The target is an AAA family ATPase from Bacillota, possibly a single domain of it: MKGLIVFGEKGSGKDTVAKLINEYSEKSVSFFNIGDLVRDMSCIFLATDKWENKKREFYVDTAIKLKEIDKDFLSYYVLGKILDKFKKKSMKDIDNEQLIIVTGGRTYEDFEFWKKSGFKTLGVKCDEKVRIERLKSRDGYEQNSQDDLEKNTRKIIDLCDFTVDNSGSFKDLTKEVTDFVVENGL

The starting design is a minibinder of 66 residues: MTLEELEKLFEEVIYNDDVSAEEIKEAVDLLFDFVKKQRKEKGFSKVRMEALRMAILLWKKYYIKK

Predicted complex (target, then binder):
């Protein structure tokens, strides 16, 4: 396994899962995100207090606009970044000691693209009550217009090759992730 | 519009603090329309990527100003 795309709802701990895989894997891990195009092109220029309050809405709206132009636009950009980093022409030419983890996928198009690119899919499950409570205690979470994206993410998680559960303690998650790493020779 | 015309429009809007949010959005829409019209190439041409960069920067400015 050279490529893994991780799906999870907001507050599920998908970034924590990715970090734990890196911590316990014997492979050289590299991280990429579907939002990298928007982030790379929207430099720190124009950053203000107003920007910090609008940043999340901007990234989501821009991703939607770009996917209306080309459903795979964001994913093609990330694949290009991966191949450029390793100076290769395809994923199959990348060394087997490499593990590439992609995060920030939100749509069925993201799921299909990376699956066709030879990536395995990992869904991070979290009980909804636990997930919402974690969001509230951490950042003063407010419900927003992104709830429909979370519904799609839940459905995508059910289609993943693998799942880990983050409804419990950090110790429980660490066991889920380390078992996943051992079972897949990561 | 040509890429050169869009580059000129971008330069007139990006550093001008007196433009309205509506004027910024109008420029953004022209740039995204240009990116959309370049669809016949898979992946990323230099022309398409430059127009996209300008569109995203102005769209960020719109979010700051609105």
């Amino acid at each position: 396994m050279k490529g893994l795309i991780v799906f999870g709802e907001k507050g599920s701990g998908k970034d924590t899962v990715a970090k734990l895989i890196n911590e316990y894997s014997e492979k050289s891990v590299s991280f990429f995100n579907i939002g990298d195009l928007v982030r790379d092109m929207s430099c720190i220029f124009l950053a203000t207090d107003k920007w910090e309050n609008k940043k999340r809405e901007f990234y989501v709206d821009t991703a939607i606009k770009l996917k209306e132009i080309d459903k795979d636009f964001l994913s093609y950009y990330v694949l290009g970044k991966i191949l450029d980093k390793f100076k290769k022409k395809s994923m199959k030419d990348i060394d087997n000691e490499q593990l590439i983890i992609v995060t920030g996928g939100r749509t069925y198009e993201d799921f299909e693209f990376w699956k066709k690119s030879g990536f395995k899919t990992l869904g991070v499950k979290c009980d909804e009550k636990v997930r919402i409570e974690r969001l509230k205690s951490r950042d003063g979470y407010e419900q927003n217009s992104q709830d429909d994206l979370e519904k799609n993410t839940r459905k995508i998680i059910d289609l993943c090759d693998f799942t880990v559960d983050n409804s419990g303690s950090f110790k429980d998650l660490t066991k889920e992730v380390t078992d996943f790493v051992v079972e897949n020779g990561l | 519009m040509t890429l050169e015309e869009l580059e000129k429009l971008f330069e007139e809007v990006i550093y001008n603090d007196d433009v309205s949010a509506e004027e910024i959005k109008e420029a953004v829409d022209l740039l995204f329309d240009f990116v959309k019209k370049q669809r016949k190439e898979k992946g990323f041409s230099k022309v398409r990527m430059e127009a996209l960069r300008m569109a995203i920067l102005l769209w960020k400015k719109y979010y700051i100003k609105k």

The target site is mostly helical. Its nonpolar and aromatic residues include Leu37, Met41, Phe45, Trp51, Phe58, Leu66, Ile69, Phe73, Tyr76 and Tyr77, accompanied by charged residues such as Glu57, Asp61, Lys65 and Asp70. The binder meets it mainly through helices 2 and 3 and the loop between them. All structures and binding outcomes here are computed predictions, not laboratory measurements. Each candidate is made from, and compared with, the best design so far, called the template.

## Candidate 1: I56M

I56M makes predicted binding weaker. In the template, Ile56 on binder helix 3 rests against the target's Met41 and Ser42. Methionine is also nonpolar, but longer and more flexible, and may fit less well than the compact, branched isoleucine. The variant cannot be placed reliably on the target, so its contacts are unknown. Ile56 stays.

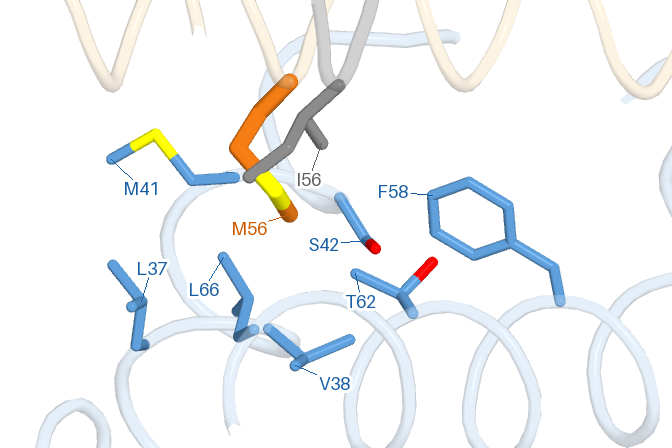
I56M near target Met41 and Ser42, with the old side chain in gray, the new one in orange and target residues in blue. The close-ups each come from a single predicted structure, whose polar contacts are dashed; the text goes by what most predictions agree on, which may be fewer bonds.

## Candidate 2: F44N, L57F and K60Q

After F44N, L57F and K60Q, modelled binding stays about level with the template. The binder's loop residue Phe44 lies against target Leu37, Phe73, Tyr76 and Tyr77, whereas asparagine finds no lasting partner. On helix 3, Leu57 only grazes target Met41 and Ser42, while phenylalanine meets Cys43. Gln60 keeps the lysine's contacts with target Leu46, Trp51 and Phe58, adds Ser42, and hydrogen bonds to the backbone of Cys43 instead of Phe45.

Elsewhere, binder Arg39 gains a salt bridge to target Asp70. Gains may offset losses, but the individual effects cannot be separated. None of these changes is kept.

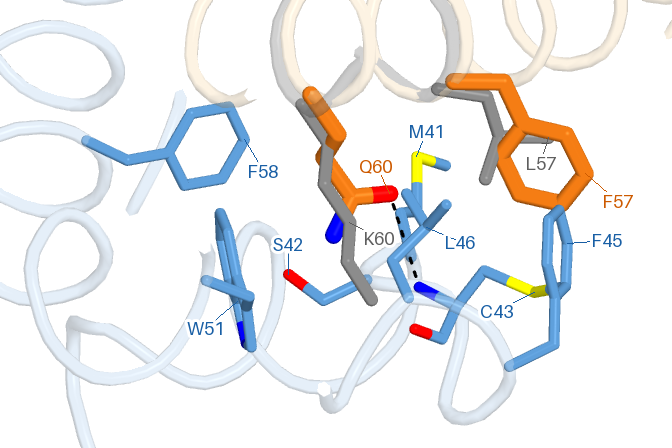
K60Q and L57F beside target Ser42, Cys43, Leu46, Trp51 and Phe58.

## Candidate 3: R39Y

With R39Y, predicted binding improves greatly. Arg39, on binder helix 2, hydrogen bonds to the backbone of target Ile69. Tyrosine instead packs against target Ile69, Asp70 and Phe73 and hydrogen bonds to Asp70. It probably suits this mixed patch because its ring covers nonpolar surface while its hydroxyl offers a polar partner. The gain comes even though binder Ile14 and Met49 lose touch with target Phe45 and Met41, respectively. This candidate becomes the template.

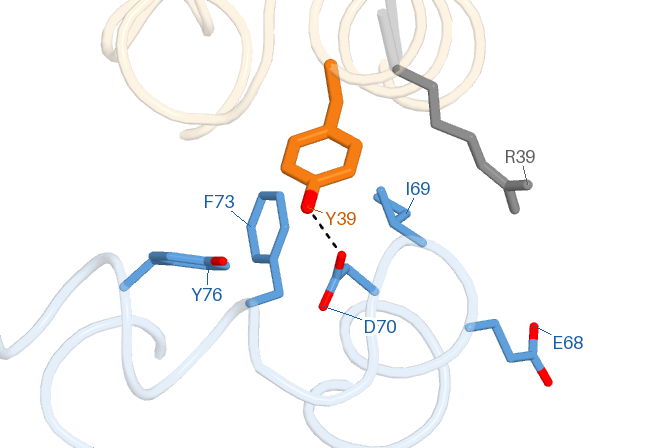
R39Y with target Ile69, Asp70 and Phe73.

## Candidate 4: Y39K

For Y39K, the computed result is a large loss of binding. Lysine only brushes target Ile69, giving up the tyrosine's packing and its hydrogen bond to Asp70. New contacts from binder Val35 and Arg48 to target Phe73 do not make up the difference. Since arginine and lysine both trail tyrosine, the patch appears to favor a polar aromatic side chain over a positive charge, despite the nearby aspartate. Tyr39 is retained.

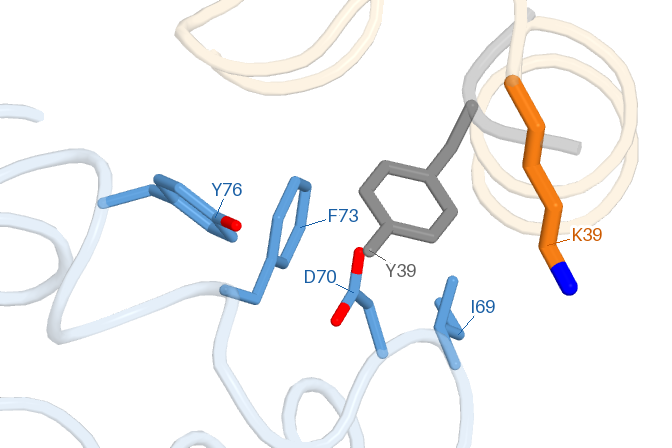
Y39K facing target Ile69, Asp70, Phe73 and Tyr76.

## Candidate 5: F44Y

F44Y leaves expected binding essentially unchanged. Either ring in the binder's loop sits against target Phe73, Tyr76 and Tyr77, and tyrosine adds a hydrogen bond to the backbone of Tyr77. That bond may do little more than repay the cost of taking the hydroxyl out of water. The template keeps Phe44.

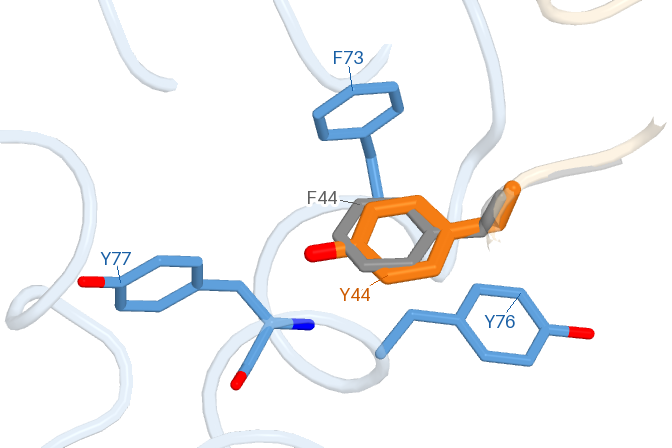
F44Y against target Phe73, Tyr76 and Tyr77.

## Candidate 6: Y15V

Modelled binding after Y15V moves neither clearly up nor down. Tyr15, on binder helix 1, touches target Phe45 in the starting design but has no persistent target contact in the current template. Valine has none either, which plausibly explains why the smaller side chain is tolerated. Binder Lys61 picks up a contact with target Leu46, without evident benefit. The change is not carried forward.

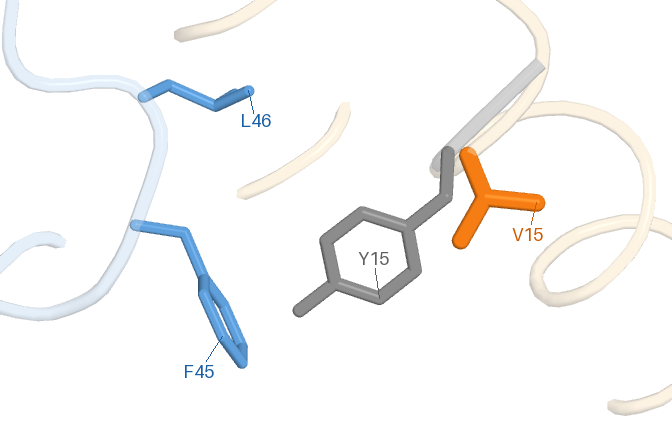
Y15V shown with target Phe45 and Leu46.

## Candidate 7: F32A

The predicted consequence of F32A is much poorer binding. Phe32, on binder helix 2, leans on target Lys65, whose long hydrocarbon stem can offer a surface to an aromatic ring. Alanine is probably too short to cover it, and removing the ring might also loosen the binder's own packing. No dependable binding arrangement emerges to distinguish these explanations. Phe32 stays.

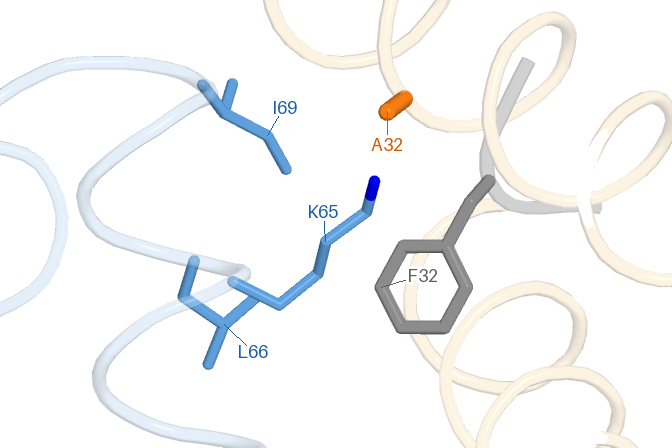
F32A beside target Lys65, Leu66 and Ile69.

## Candidate 8: K60G

The K60G variant shows a computed gain in binding over the template. Lys60, on binder helix 3, contacts target Leu46, Trp51 and Phe58 and, in this template, hydrogen bonds to the backbone of Ser42. Glycine makes only glancing contact with target Phe45, Trp51 and Phe58.

Other binder residues do more: Tyr63 gains packing on target Trp51 and a hydrogen bond to Glu57, though it loses a backbone hydrogen bond to Lys54, and Phe32 reaches target Ile69. Removing the long side chain may let the binder settle more favorably, outweighing glycine's usual cost in a helix. K60G joins R39Y in the template.

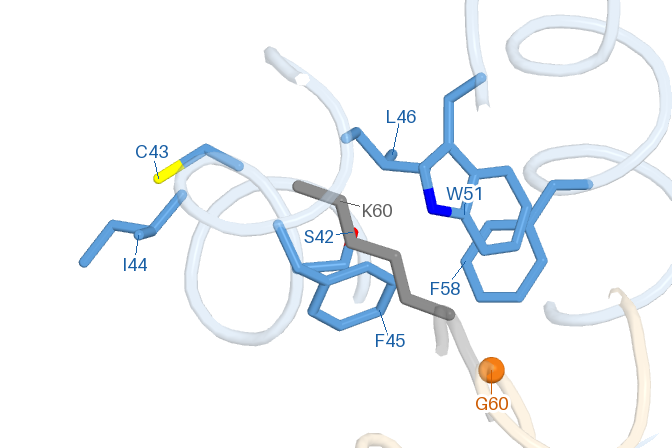
K60G among target Ser42, Phe45, Leu46, Trp51 and Phe58.

## Candidate 9: D29G, F44L and R53M

Together, D29G, F44L and R53M make predicted binding far weaker. In the template, Asp29 on helix 2 skims target Lys65, Phe44 meets the target's Phe73, Tyr76 and Tyr77, and Arg53 on helix 3 lies against target Met41. Glycine could destabilize helix 2, leucine could fit the aromatic cluster poorly, and methionine removes a charge. The variant's placement is uncertain, and no single change can be blamed. All three are set aside.

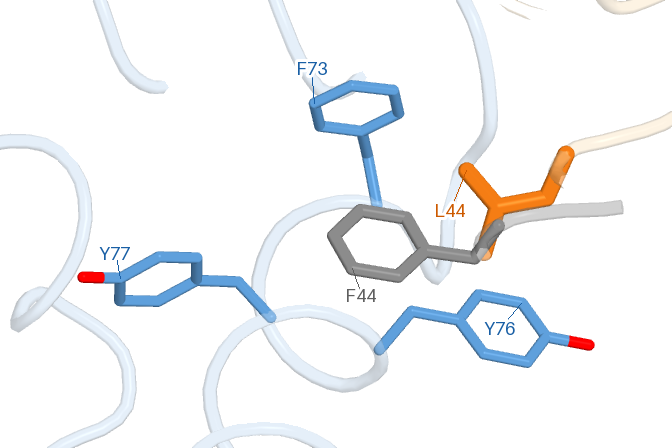
F44L shown with target Phe73, Tyr76 and Tyr77.

## Candidate 10: F32D, K36Y and K40I

After F32D, K36Y and K40I, modelled binding falls sharply. All three lie on binder helix 2. In the template, Phe32 covers target Lys65, Leu66 and Ile69, while binder Lys36 rests on that isoleucine and Lys40 hydrogen bonds to its backbone. Aspartate would bring a charge to a largely nonpolar patch, tyrosine adds bulk, and isoleucine cannot make a side-chain hydrogen bond. Losing the ring could be enough, as F32A suggests, but the new contacts cannot be established. The template stands.

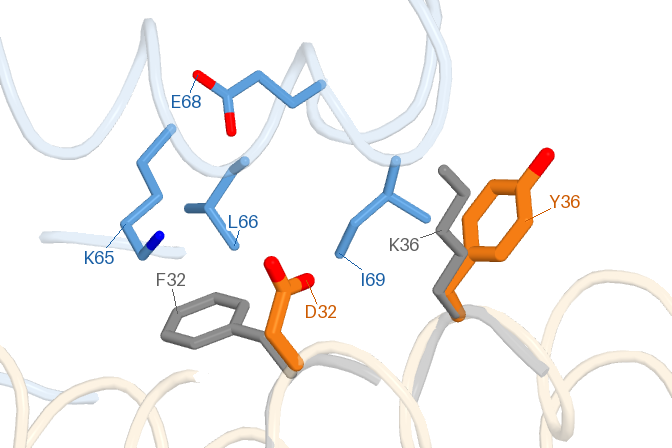
F32D and K36Y, laid onto the earlier design's pose, near target Lys65, Leu66, Glu68 and Ile69.

## Candidate 11: F44G

With F44G, expected binding worsens greatly. Glycine leaves this loop position without a stable hold on target Phe73, Tyr76 and Tyr77. The effect seems to spread: binder Phe32 loses target Ile69, and binder Tyr63 loses its contacts with target Trp51 and Glu57, although binder Ile56 and Ile64 find new partners.

Lost packing and a more flexible loop may both contribute. Asparagine also gives up the aromatic cluster in candidate 2 without a net loss, but it does so on an earlier template and alongside other changes. F44G is not kept.

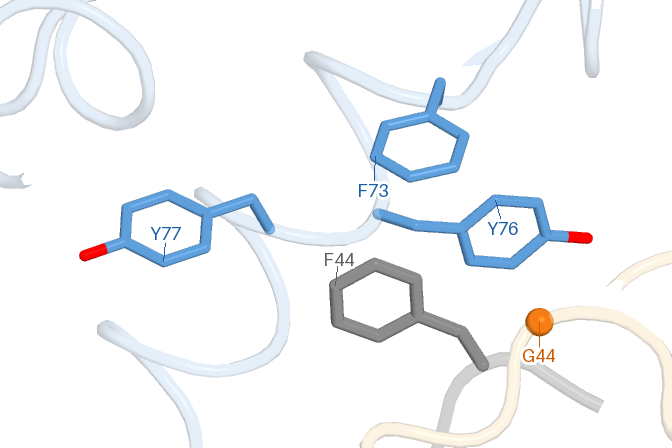
F44G opposite target Phe73, Tyr76 and Tyr77.

## Candidate 12: Y63V

For Y63V, the prediction is a loss of binding relative to the template. Tyr63, near the end of binder helix 3, lies across target Trp51, Glu57, Phe58 and Asp61 and hydrogen bonds to the acidic residues. Valine scarcely reaches Phe58. It likely lacks both the length and the polar group that this aromatic and acidic patch favors. Tyr63 remains.

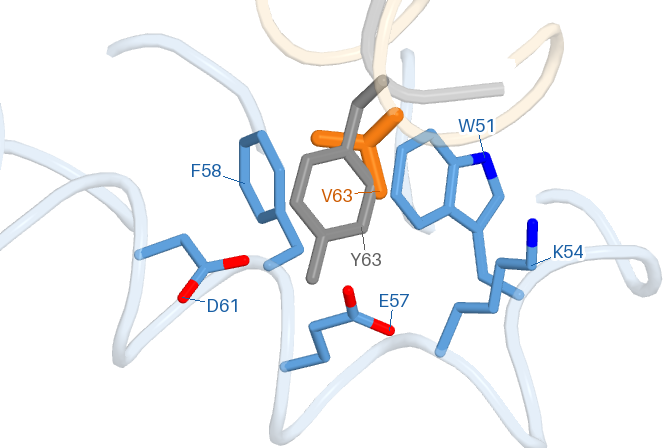
Y63V with target Trp51, Glu57, Phe58 and Asp61.

## Candidate 13: V28I, R53K and Y63F

V28I, R53K and Y63F make computed binding much weaker. Val28 on binder helix 2 has only a faint contact with target Lys65, and isoleucine makes no consistent one. Lys53 rests on target Met41, as arginine does. Phe63 preserves the tyrosine's packing and adds target Lys54, but loses the hydrogen bonds to Glu57 and Asp61. Binder Trp59 also loses its hydrogen bond to target Thr62.

These missing bonds are a plausible reason why such conservative changes cost so much, although Y63F is not tested alone. The template is unchanged.

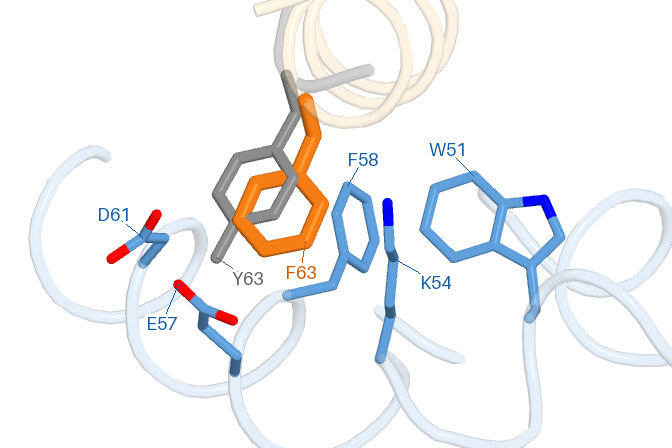
Y63F among target Trp51, Lys54, Glu57, Phe58 and Asp61.

## Candidate 14: D29T

Predicted binding moves downward after D29T. Asp29, on binder helix 2, is only marginally in contact with target Lys65, and threonine has no regular partner. Binder Phe32 also parts from target Ile69, and binder Tyr63 loses its packing on target Trp51 and its hydrogen bond to Glu57. The local contacts explain little, though aspartate may help position the binder through longer-range attraction to the lysine. Asp29 stays.

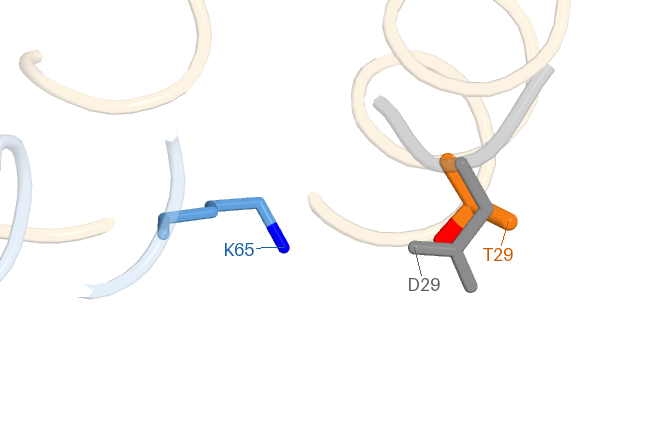
D29T near target Lys65.

## Candidate 15: F44M, R53E and L57A

With F44M, R53E and L57A, modelled binding improves. Met44 maintains the loop's contacts with target Phe73, Tyr76 and Tyr77, consistent with the way its flexible, sulfur-containing side chain can fit against rings. On helix 3, Glu53 still packs against target Met41 despite the reversed charge. Leu57 rests on target Phe45, which alanine hardly reaches. The contacts do not explain the gain, and it cannot be assigned to any one change. All three are carried forward.

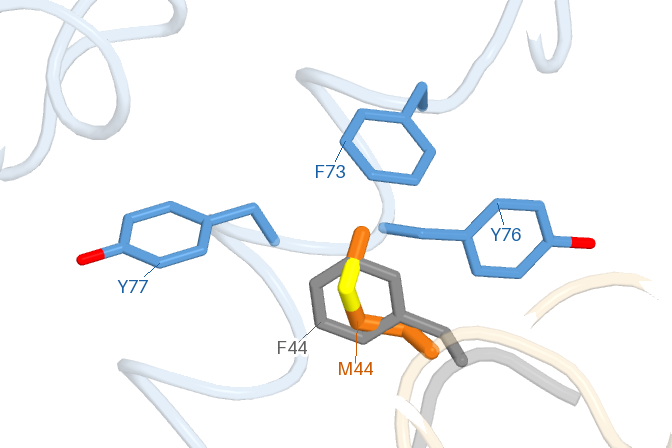
F44M against target Phe73, Tyr76 and Tyr77.

## The resulting design

Candidate 15 is the best overall, differing from the start by R39Y, F44M, R53E, L57A and K60G. It is predicted to bind far better than the starting design, and its interface is modelled with confidence.

Its sequence is: MTLEELEKLFEEVIYNDDVSAEEIKEAVDLLFDFVKKQYKEKGMSKVRMEALEMAIALWGKYYIKK

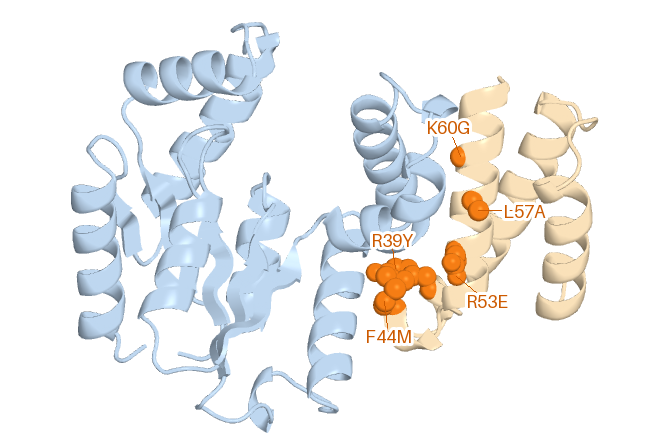
The whole final complex, with the target in pale blue, the binder in pale orange and the side chains that differ from the start as orange spheres.

## What the target favors

On binder helix 2, the predictions favor Phe32 against target Lys65, and Tyr39, which combines packing on target Ile69 and Phe73 with a hydrogen bond to Asp70. In the loop, they favor a large side chain at position 44 against target Phe73, Tyr76 and Tyr77. Phenylalanine and tyrosine perform alike, methionine serves in the best design, and leucine appears only in an unfavorable combination.

On helix 3, binder Leu52 and Ile56 cover the nonpolar surface around target Met41. Binder Trp59 and Tyr63 pair aromatic packing with hydrogen bonds, the first to target Thr62 and the second to Glu57 and Asp61. Leu52 and Trp59 are never varied, so their roles rest on modelled contacts alone. At position 60, glycine is preferred to lysine, even though it touches less of the target.

The predictions argue against losing the ring at binder position 32, placing a positive side chain at 39, or using glycine at 44, methionine at 56 or threonine at 29. They also disfavor shortening Tyr63 and, less certainly, removing its hydroxyl.